# Mutating a nanobody against a GreA/GreB family elongation factor

The starting design is a nanobody (VHH) that lays its framework face and binding loops against a GreA/GreB family elongation factor from Alcanivoracaceae. All structures and binding effects here are computed rather than measured, and may be mistaken.

Target sequence: MVRKYAVRNPCCFPPGPGEISAVLGKLEALNHADGEPRASVGTIVRMEDLLSGEQGFFQLVWPDDAAPEQDRLSILSPLGAALLGARCGDEVTVTLFGCRCDFRVLALREARPPEDSAVPS

Starting nanobody: QLQLVESGGGLVQAGGSLRLSCTASGSPRLMGWFRQGPGKEREFVAVIFIKDGSKYYVDSVKGRFTISRDNAKNTLYLQMNSLKSEDTAVYYCAAVPPGSTSAYLYWGKGTRVTVSS

The predicted pose of the binder on its target:
């Protein structure tokens, strides 16, 4: 479900200037935010497709780290940009290939895993 | 810490050209230019992703402005052609440091561009 939207639609549309500006503005706001947790770069977002009820997750990443087949979703993709800044319980709407897709954010988790099992010293 | 040093701003007549420079002290994953006109909010102008070279521009500057980077000098440029009075603003260099989860956007101090008719 979530992989279908990310893998098969990474090229839905290249980001426009408004989308880039919005994403960069959200990132700056997140750098200054306090209070309830919000999805940021590195956050693993678990969500539910409100039409099908299917659940899945993505890790939000920069475009050059994107790997939709590994559930790493670019913050510049339509879905990634929409999830950026979202809180648990939020509903997120994205239009993909002319189709409206509605999701609910179920959980946010900060992914601070070891980048590799071997930490260089 | 990324340190950003801008230069190249000034007064120029409409229709003229100007080239902004920004030297970064580190190896950013993204660099770009933003601007803030009088009484306006800061807006995106152009960005470049360092790894793949992808470039993005605000619509109002497409075809007139060109963002580029000299990797040997670690310097970002903004070539501004066919300048209009609406391009008058303080231009800020911005960068995102390396790191898979870094989202912090570092800013330069800005360089003023004034386009006179």
């Amino acid at each position: 479900m979530v992989r279908k939207y990310a893998v098969r639609n990474p090229c839905c549309f290249p980001p426009g200037p408004g989308e880039i500006s919005a994403v960069l503005g959200k990132l700056e706001a997140l750098n200054h935010a306090d209070g309830e947790p919000r999805a940021s770069v590195g956050t693993i977002v678990r969500m539910e497709d409100l039409l099908s009820g299917e659940q899945g997750f993505f890790q939000l990443v920069w475009p050059d780290d994107a790997a939709p087949e590994q559930d790493r979703l670019s913050i510049l993709s339509p879905l990634g940009a929409a999830l950026l800044g979202a809180r648990c319980g939020d509903e997120v709407t994205v239009t993909l290939f002319g189709c409206r897709c509605d999701f609910r954010v179920l959980a946010l988790r900060e992914a601070r895993p070891p980048e590799d099992s071997a930490v260089p010293s | 810490q990324l340190q950003l040093v801008e230069s190249g701003g000034g007064l120029v007549q409409a229709g003229g050209s100007l080239r902004l420079s920004c030297t970064a002290s580190g190896s950013p994953r993204l660099m770009g230019w933003f601007r803030q006109g009088p009484g306006k909010e800061r807006e995106f102008v152009a960005v470049i992703f360092i790894k793949d070279g992808s470039k993005y521009y605000v619509d109002s500057v497409k075809g007139r402005f060109t963002i580029s980077r000299d990797n040997a000098k670690n310097t970002l440029y903004l070539q501004m052609n066919s300048l209009k009075s609406e391009d008058t603003a303080v231009y800020y260099c911005a960068a995102v440091p390396p790191g898979s989860t870094s989202a912090y956007l570092y800013w330069g101090k800005g360089t003023r561009v004034t386009v006179s008719s």

Numbering runs sequentially along each chain and follows no antibody scheme. Along a helical stretch of the target, binder Phe34 and Val47 rest on Leu24, binder Phe44 covers Ile20 and Ser21, and binder Arg42 forms a salt bridge with Glu28. At a second patch, binder Arg29, Phe49 and Val96 gather around target Trp62, close to the target's acidic Asp64 and Asp65. Each candidate is made from the working design, the best one so far.

## Phe49Tyr

Binder Phe49, which lies against target Trp62 and Leu76, gains a hydroxyl. The mutation is expected to reduce affinity and is dropped. No reliable pose emerges, perhaps because the hydroxyl finds no partner in this hydrophobic patch.

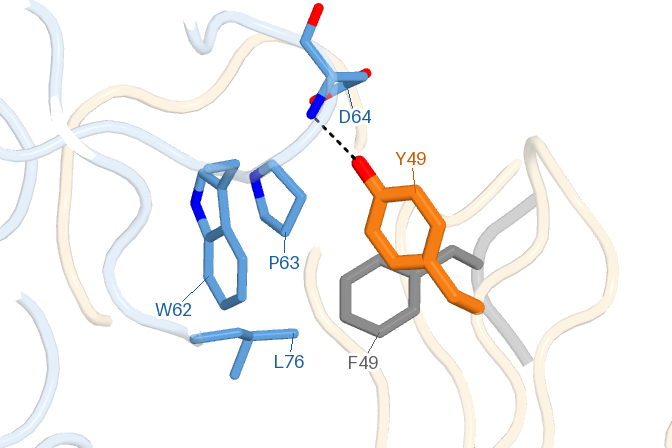
Phe49Tyr beside target Trp62 and Leu76, with the old side chain gray, the new one orange and target residues blue. Here and below, any dashes link polar atoms that lie close in one sampled model; some don't hold up in repeat predictions, and the text doesn't count them.

## Arg29Glu

This mutation reverses the charge of binder Arg29, which touches target Trp62 and forms salt bridges with Asp64 and Asp65. The modelled interface improves, and Glu29 enters the working design.

Glutamate keeps the Trp62 contact but loses the bridges. Elsewhere, binder Tyr56 reaches target Leu76, and binder Asp52 meets target Asp64 despite their like charges. Binder Thr101 leaves target Gly42, and binder Ser102 loses its backbone hydrogen bond to Trp62. These mixed changes do not readily explain the gain.

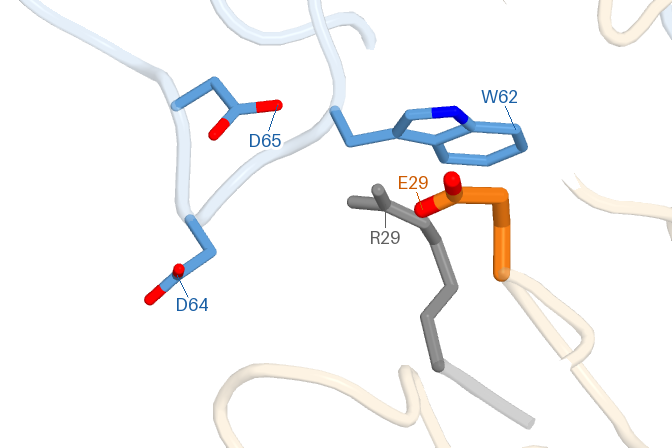
Arg29Glu with target Trp62, Asp64 and Asp65.

## Val47Asp

Aspartate replaces binder Val47, which sits on target Leu24. The modelled interface deteriorates sharply, so valine stays. The candidate has no dependable pose, probably because burying a carboxylate against leucine strips away its water without compensation.

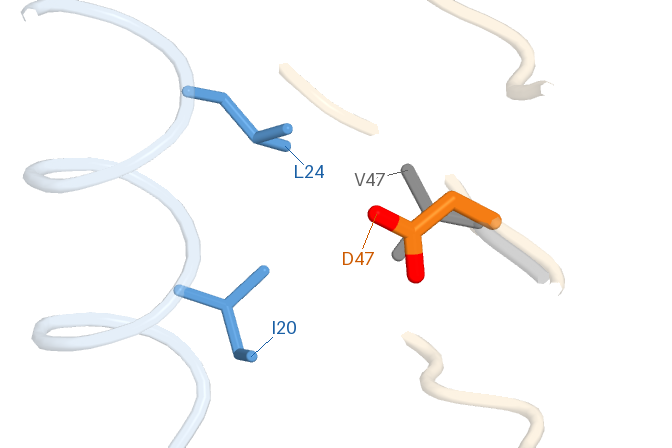
Val47Asp laid onto the earlier pose, near target Ile20 and Leu24.

## Gly99Lys/Tyr104Phe

In the binder's third loop, Gly99 has no steady partner, while Tyr104 leans on target Asn31. Changing both is expected to reduce affinity greatly, and neither mutation is kept. The complex cannot be placed with confidence. The loop may need glycine's flexibility, or the lost hydroxyl may matter, but the effects cannot be separated.

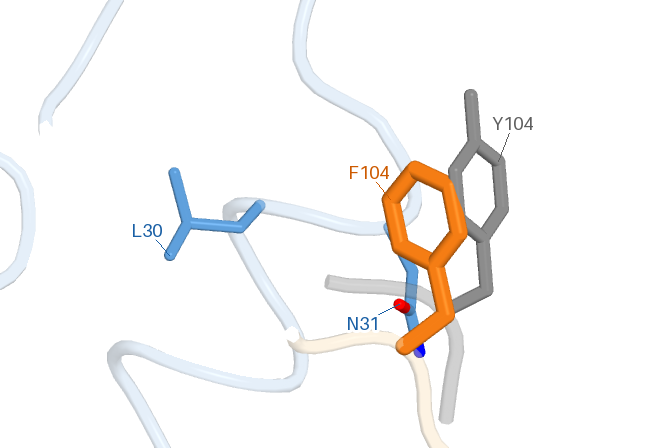
Tyr104Phe with target Leu30 and Asn31.

## Tyr104Arg/Leu105Phe

Binder Tyr104, on target Asn31, now changes along with Leu105, which touches target Glu28 and makes a backbone hydrogen bond to Asn31. The pair is expected to enhance affinity, and both mutations are carried forward.

Arg104 only grazes Asn31. Phe105 retains leucine's contacts and also reaches target Leu24 and Leu27. Fuller coverage of the helix could help, as could a positive charge in the vicinity of Glu28, but neither mutation can be credited alone.

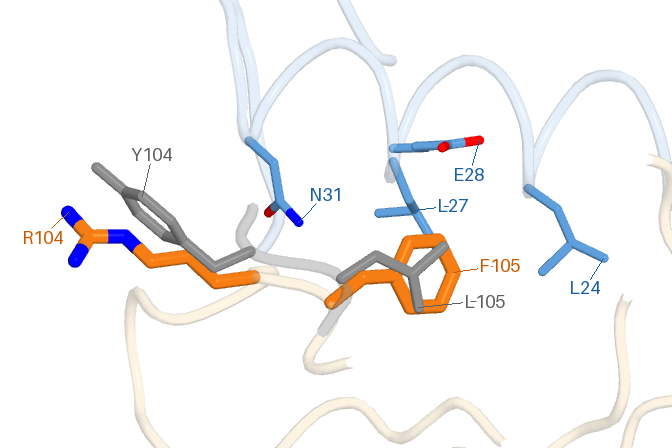
Tyr104Arg/Leu105Phe with target Leu24, Leu27, Glu28 and Asn31.

## Phe105Met

Methionine replaces the binder ring that spans target Leu24, Leu27 and Glu28. Predicted affinity is about the same, and the working design keeps Phe105. Met105 holds only the backbone hydrogen bond to target Asn31, which suggests that the ring's packing is dispensable.

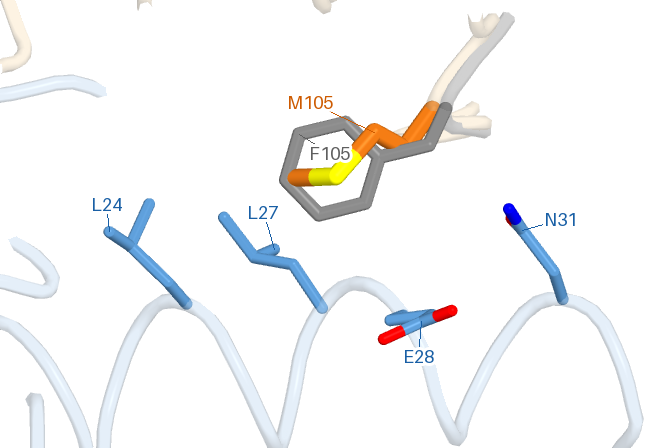
Phe105Met beside target Leu24, Leu27, Glu28 and Asn31.

## Phe49Glu/Thr101Asn

Binder Phe49 now contacts target Trp62, Pro63 and Leu76, whereas binder Thr101 just brushes target Val41 and Arg112. With both replaced, the modelled interface deteriorates severely, and the candidate is set aside without a convincing pose. A charge in the hydrophobic patch is the likelier cause, given the earlier tyrosine result, although Asn101 may contribute.

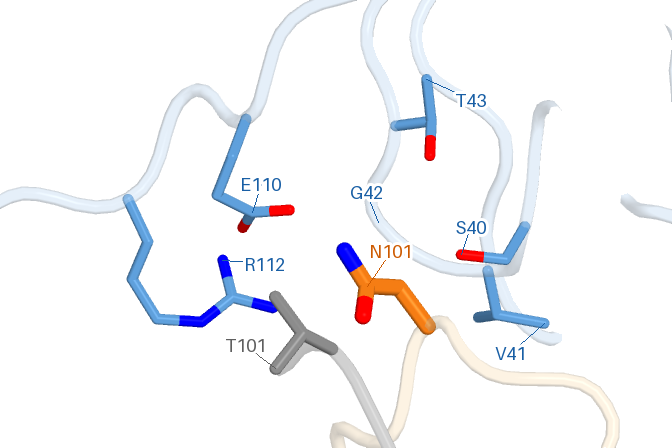
Thr101Asn laid onto the earlier pose, near target Ser40, Val41, Glu110 and Arg112.

## Lys51Phe/Gly99Ala

Binder Lys51 lies against target Asp64, and binder Gly99 skims target Arg112. This double mutation is expected to reduce affinity substantially and is discarded. No trustworthy pose results. Both candidates that replace Gly99 fare badly, hinting at a backbone requirement, but a bulky ring beside Asp64 could also be responsible.

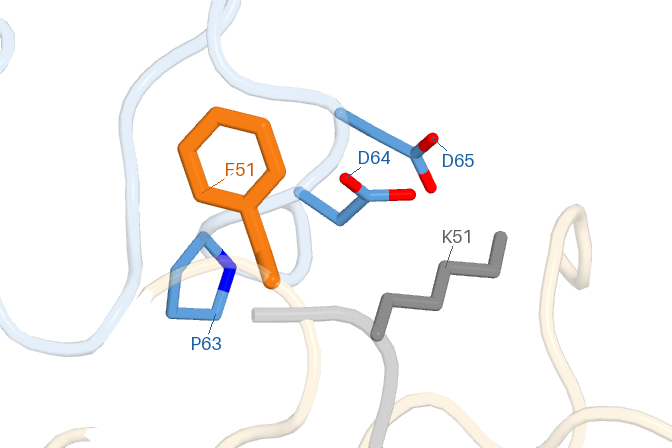
Lys51Phe with target Pro63, Asp64 and Asp65.

## Ser100Arg/Phe105Ile

Binder Ser100 touches target Arg112 and makes a backbone hydrogen bond to it, while binder Phe105 covers the helix from Leu24 to Asn31. The modelled interface deteriorates markedly when both change, so the working design stands. With no firm pose, the cause is uncertain: Arg100 might repel Arg112, or the β-branched isoleucine might distort the backbone that bonds to Asn31.

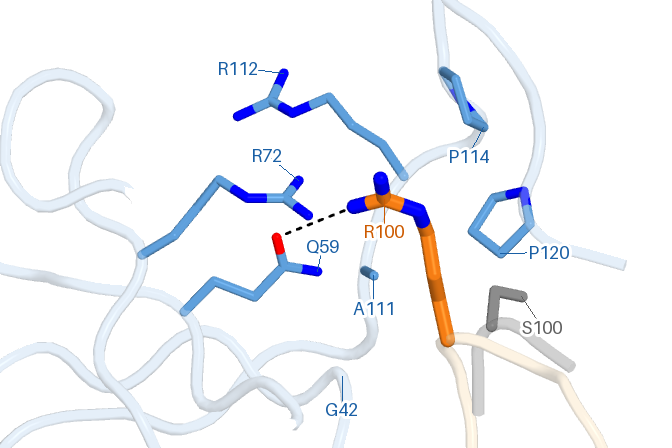
Ser100Arg among target residues including Gly42, Arg112 and Pro114.

## Tyr56Ser

Binder Tyr56, stretched across target Pro15, Ile20 and Leu76, shrinks to serine. This is expected to reduce affinity by a wide margin, and tyrosine is retained. The candidate finds no settled pose; serine is presumably too short and polar to cover this hydrophobic surface.

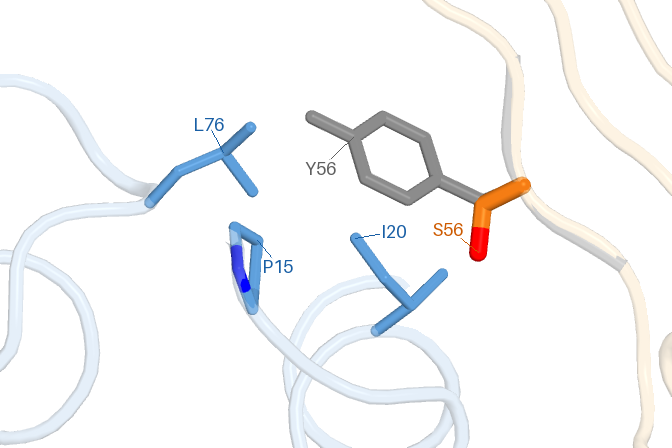
Tyr56Ser laid onto the earlier pose, with target Pro15, Ile20 and Leu76.

## Lys51Gly

Here binder Lys51 loses the side chain that rests on target Asp64. The modelled interface improves, and Gly51 joins the working design. Glycine hardly reaches Asp64, so the contacts offer no explanation. It may relieve crowding or let the loop adopt a more comfortable turn.

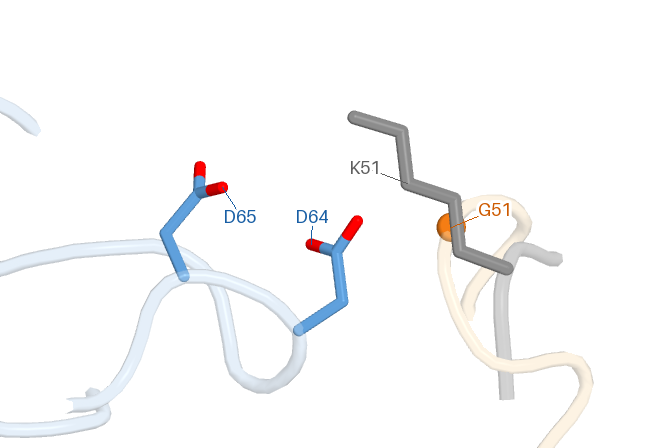
Lys51Gly beside target Asp64 and Asp65.

## Ser100Arg/Phe105Met

Binder Ser100 now sits against target Pro113, and binder Phe105 still lies along the helix. Replacing both leaves expected affinity essentially unchanged, and neither mutation is adopted.

Arg100 lightly touches target Val41, and Met105 keeps just the backbone bond to target Asn31. Arginine is thus tolerable here, which casts suspicion on isoleucine in the earlier pair, though the working design has since acquired Gly51.

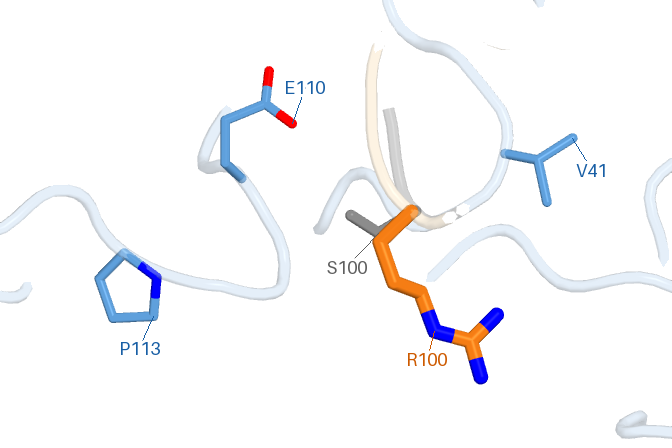
Ser100Arg with target Val41, Glu110 and Pro113.

## Asp52Tyr

Tyrosine takes the place of binder Asp52, which contacts target Asp64. The change is expected to reduce affinity, so aspartate remains. Tyr52 touches both Pro63 and Asp64 on the target, and these contacts do not account for the loss. The loop may simply accommodate a large ring poorly.

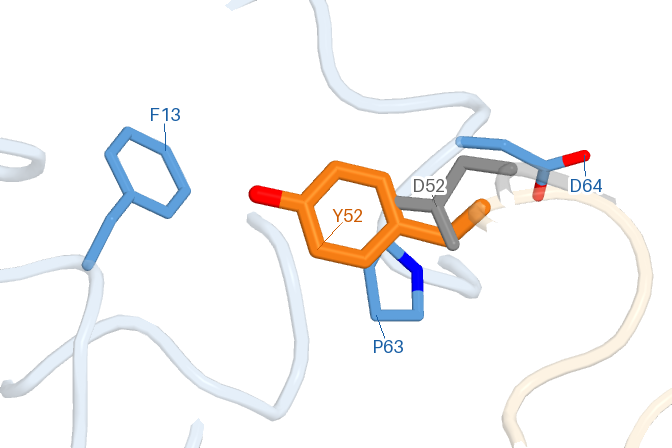
Asp52Tyr with target Phe13, Pro63 and Asp64.

## Glu29Arg/Thr101Tyr

Binder Glu29 lies on target Trp62 near the like-charged Asp64, and binder Thr101 grazes target Ser40, Val41 and Glu110. With both mutated, the modelled interface holds about level, and the working design is unaltered.

Arg29 keeps Trp62 and regains the salt bridges to target Asp64 and Asp65, while Tyr101 settles against target Val41 and Gly42. The added contacts bring no net benefit, possibly because the mutations offset each other.

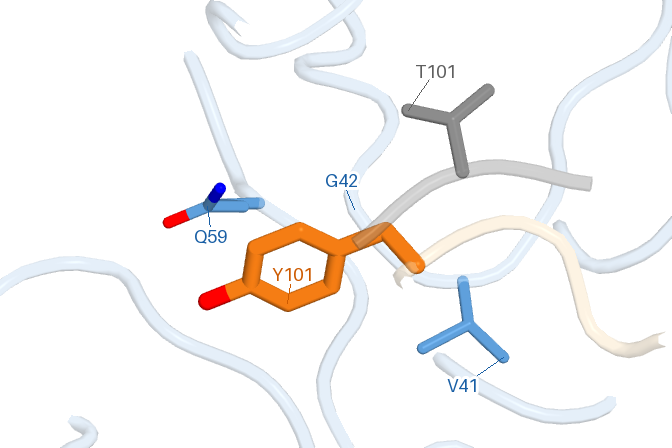
Thr101Tyr near target Val41, Gly42 and Gln59, with the old binder laid onto the new pose.

## Tyr56Phe

This candidate removes the hydroxyl from binder Tyr56, the ring over target Pro15, Ile20 and Leu76. Predicted affinity scarcely moves, and Tyr56 stays. Phenylalanine preserves the same contacts, implying that the ring does the work.

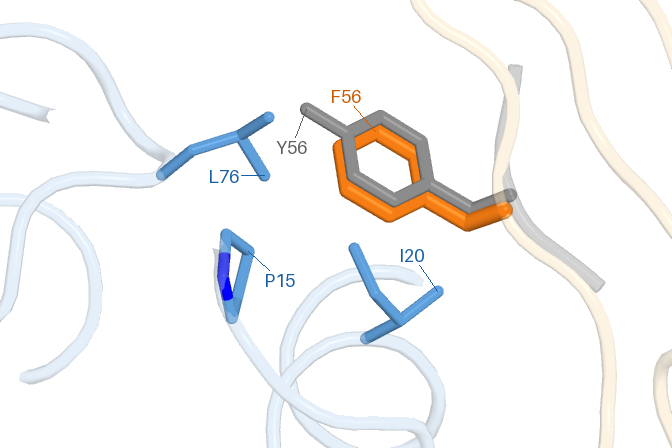
Tyr56Phe against target Pro15, Ile20 and Leu76.

## Tyr56Leu

Binder Tyr56 becomes leucine, presenting an aliphatic side chain to target Pro15, Ile20 and Leu76. The modelled interface deteriorates steeply, and the mutation is rejected. No reliable pose is found. Taken with serine and phenylalanine, this suggests that the site needs the reach and flat face of an aromatic ring as well as its hydrophobicity.

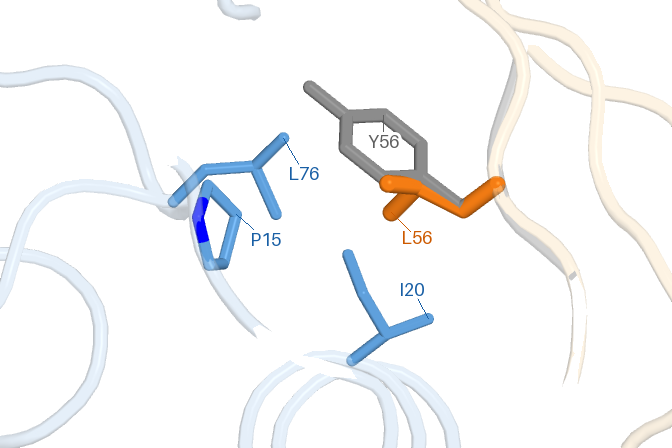
Tyr56Leu laid onto the earlier pose, beside target Pro15, Ile20 and Leu76.

## Thr101Lys

Lysine replaces binder Thr101, which makes only glancing contact with target Ser40, Val41 and Glu110. No appreciable change in affinity is expected, and threonine is kept. Lys101 brushes target Ser40 and Arg112, and binder Arg104 gains a backbone hydrogen bond to target Asn31. Position 101 appears too peripheral for this swap to matter.

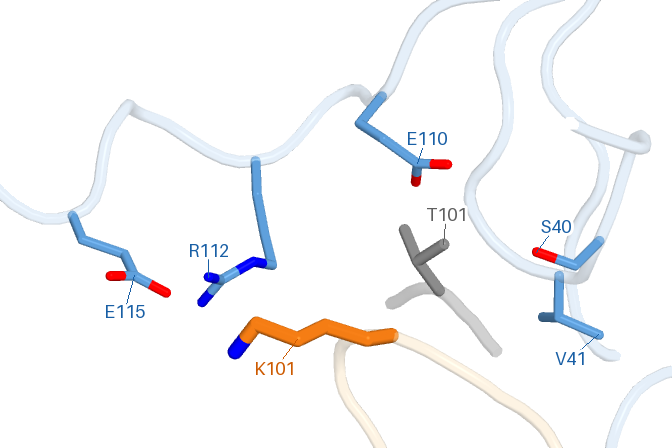
Thr101Lys with target Ser40, Val41, Glu110 and Arg112.

## The final design: Arg29Glu/Lys51Gly/Tyr104Arg/Leu105Phe

The best design overall: QLQLVESGGGLVQAGGSLRLSCTASGSPELMGWFRQGPGKEREFVAVIFIGDGSKYYVDSVKGRFTISRDNAKNTLYLQMNSLKSEDTAVYYCAAVPPGSTSARFYWGKGTRVTVSS

Together, its four mutations are expected to enhance affinity greatly over the start, although the modelled interface carries only moderate confidence.

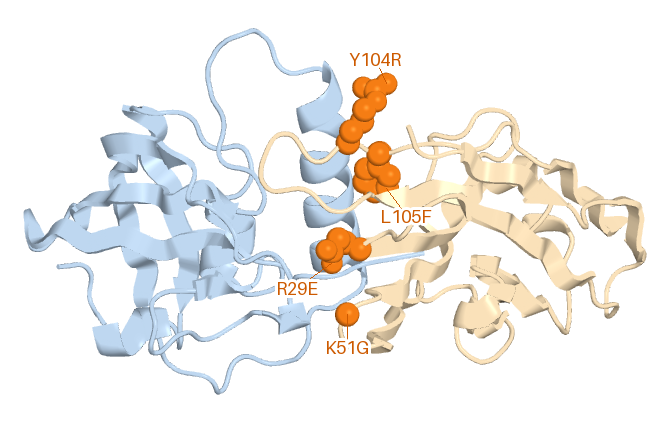
The final complex, with the target pale blue, the binder pale orange and the side chains that differ from the start as orange spheres.

## What this target wants from a binder

The predictions favor hydrophobic coverage of three target sites. Binder Val47, with Phe34 and Phe44, covers target Leu24. Binder Phe49 meets target Trp62, Pro63 and Leu76, and is preferred even to tyrosine. Binder position 56 calls for an aromatic ring, tyrosine or phenylalanine, over target Pro15, Ile20 and Leu76. Alongside these, phenylalanine or methionine serves at binder position 105, each preserving the backbone hydrogen bond to target Asn31.

Near target Asp64, the models do not reward simple charge pairing: they prefer glutamate to arginine at binder position 29, glycine to lysine at 51, and aspartate to tyrosine at 52. Binder positions 100 and 101 look more permissive.

The predictions argue against adding charge or polarity at binder positions 47 and 49, and against losing the ring at 56. More tentatively, since the evidence comes from paired mutations, they disfavor replacing Gly99, placing phenylalanine at 51, or placing isoleucine at 105.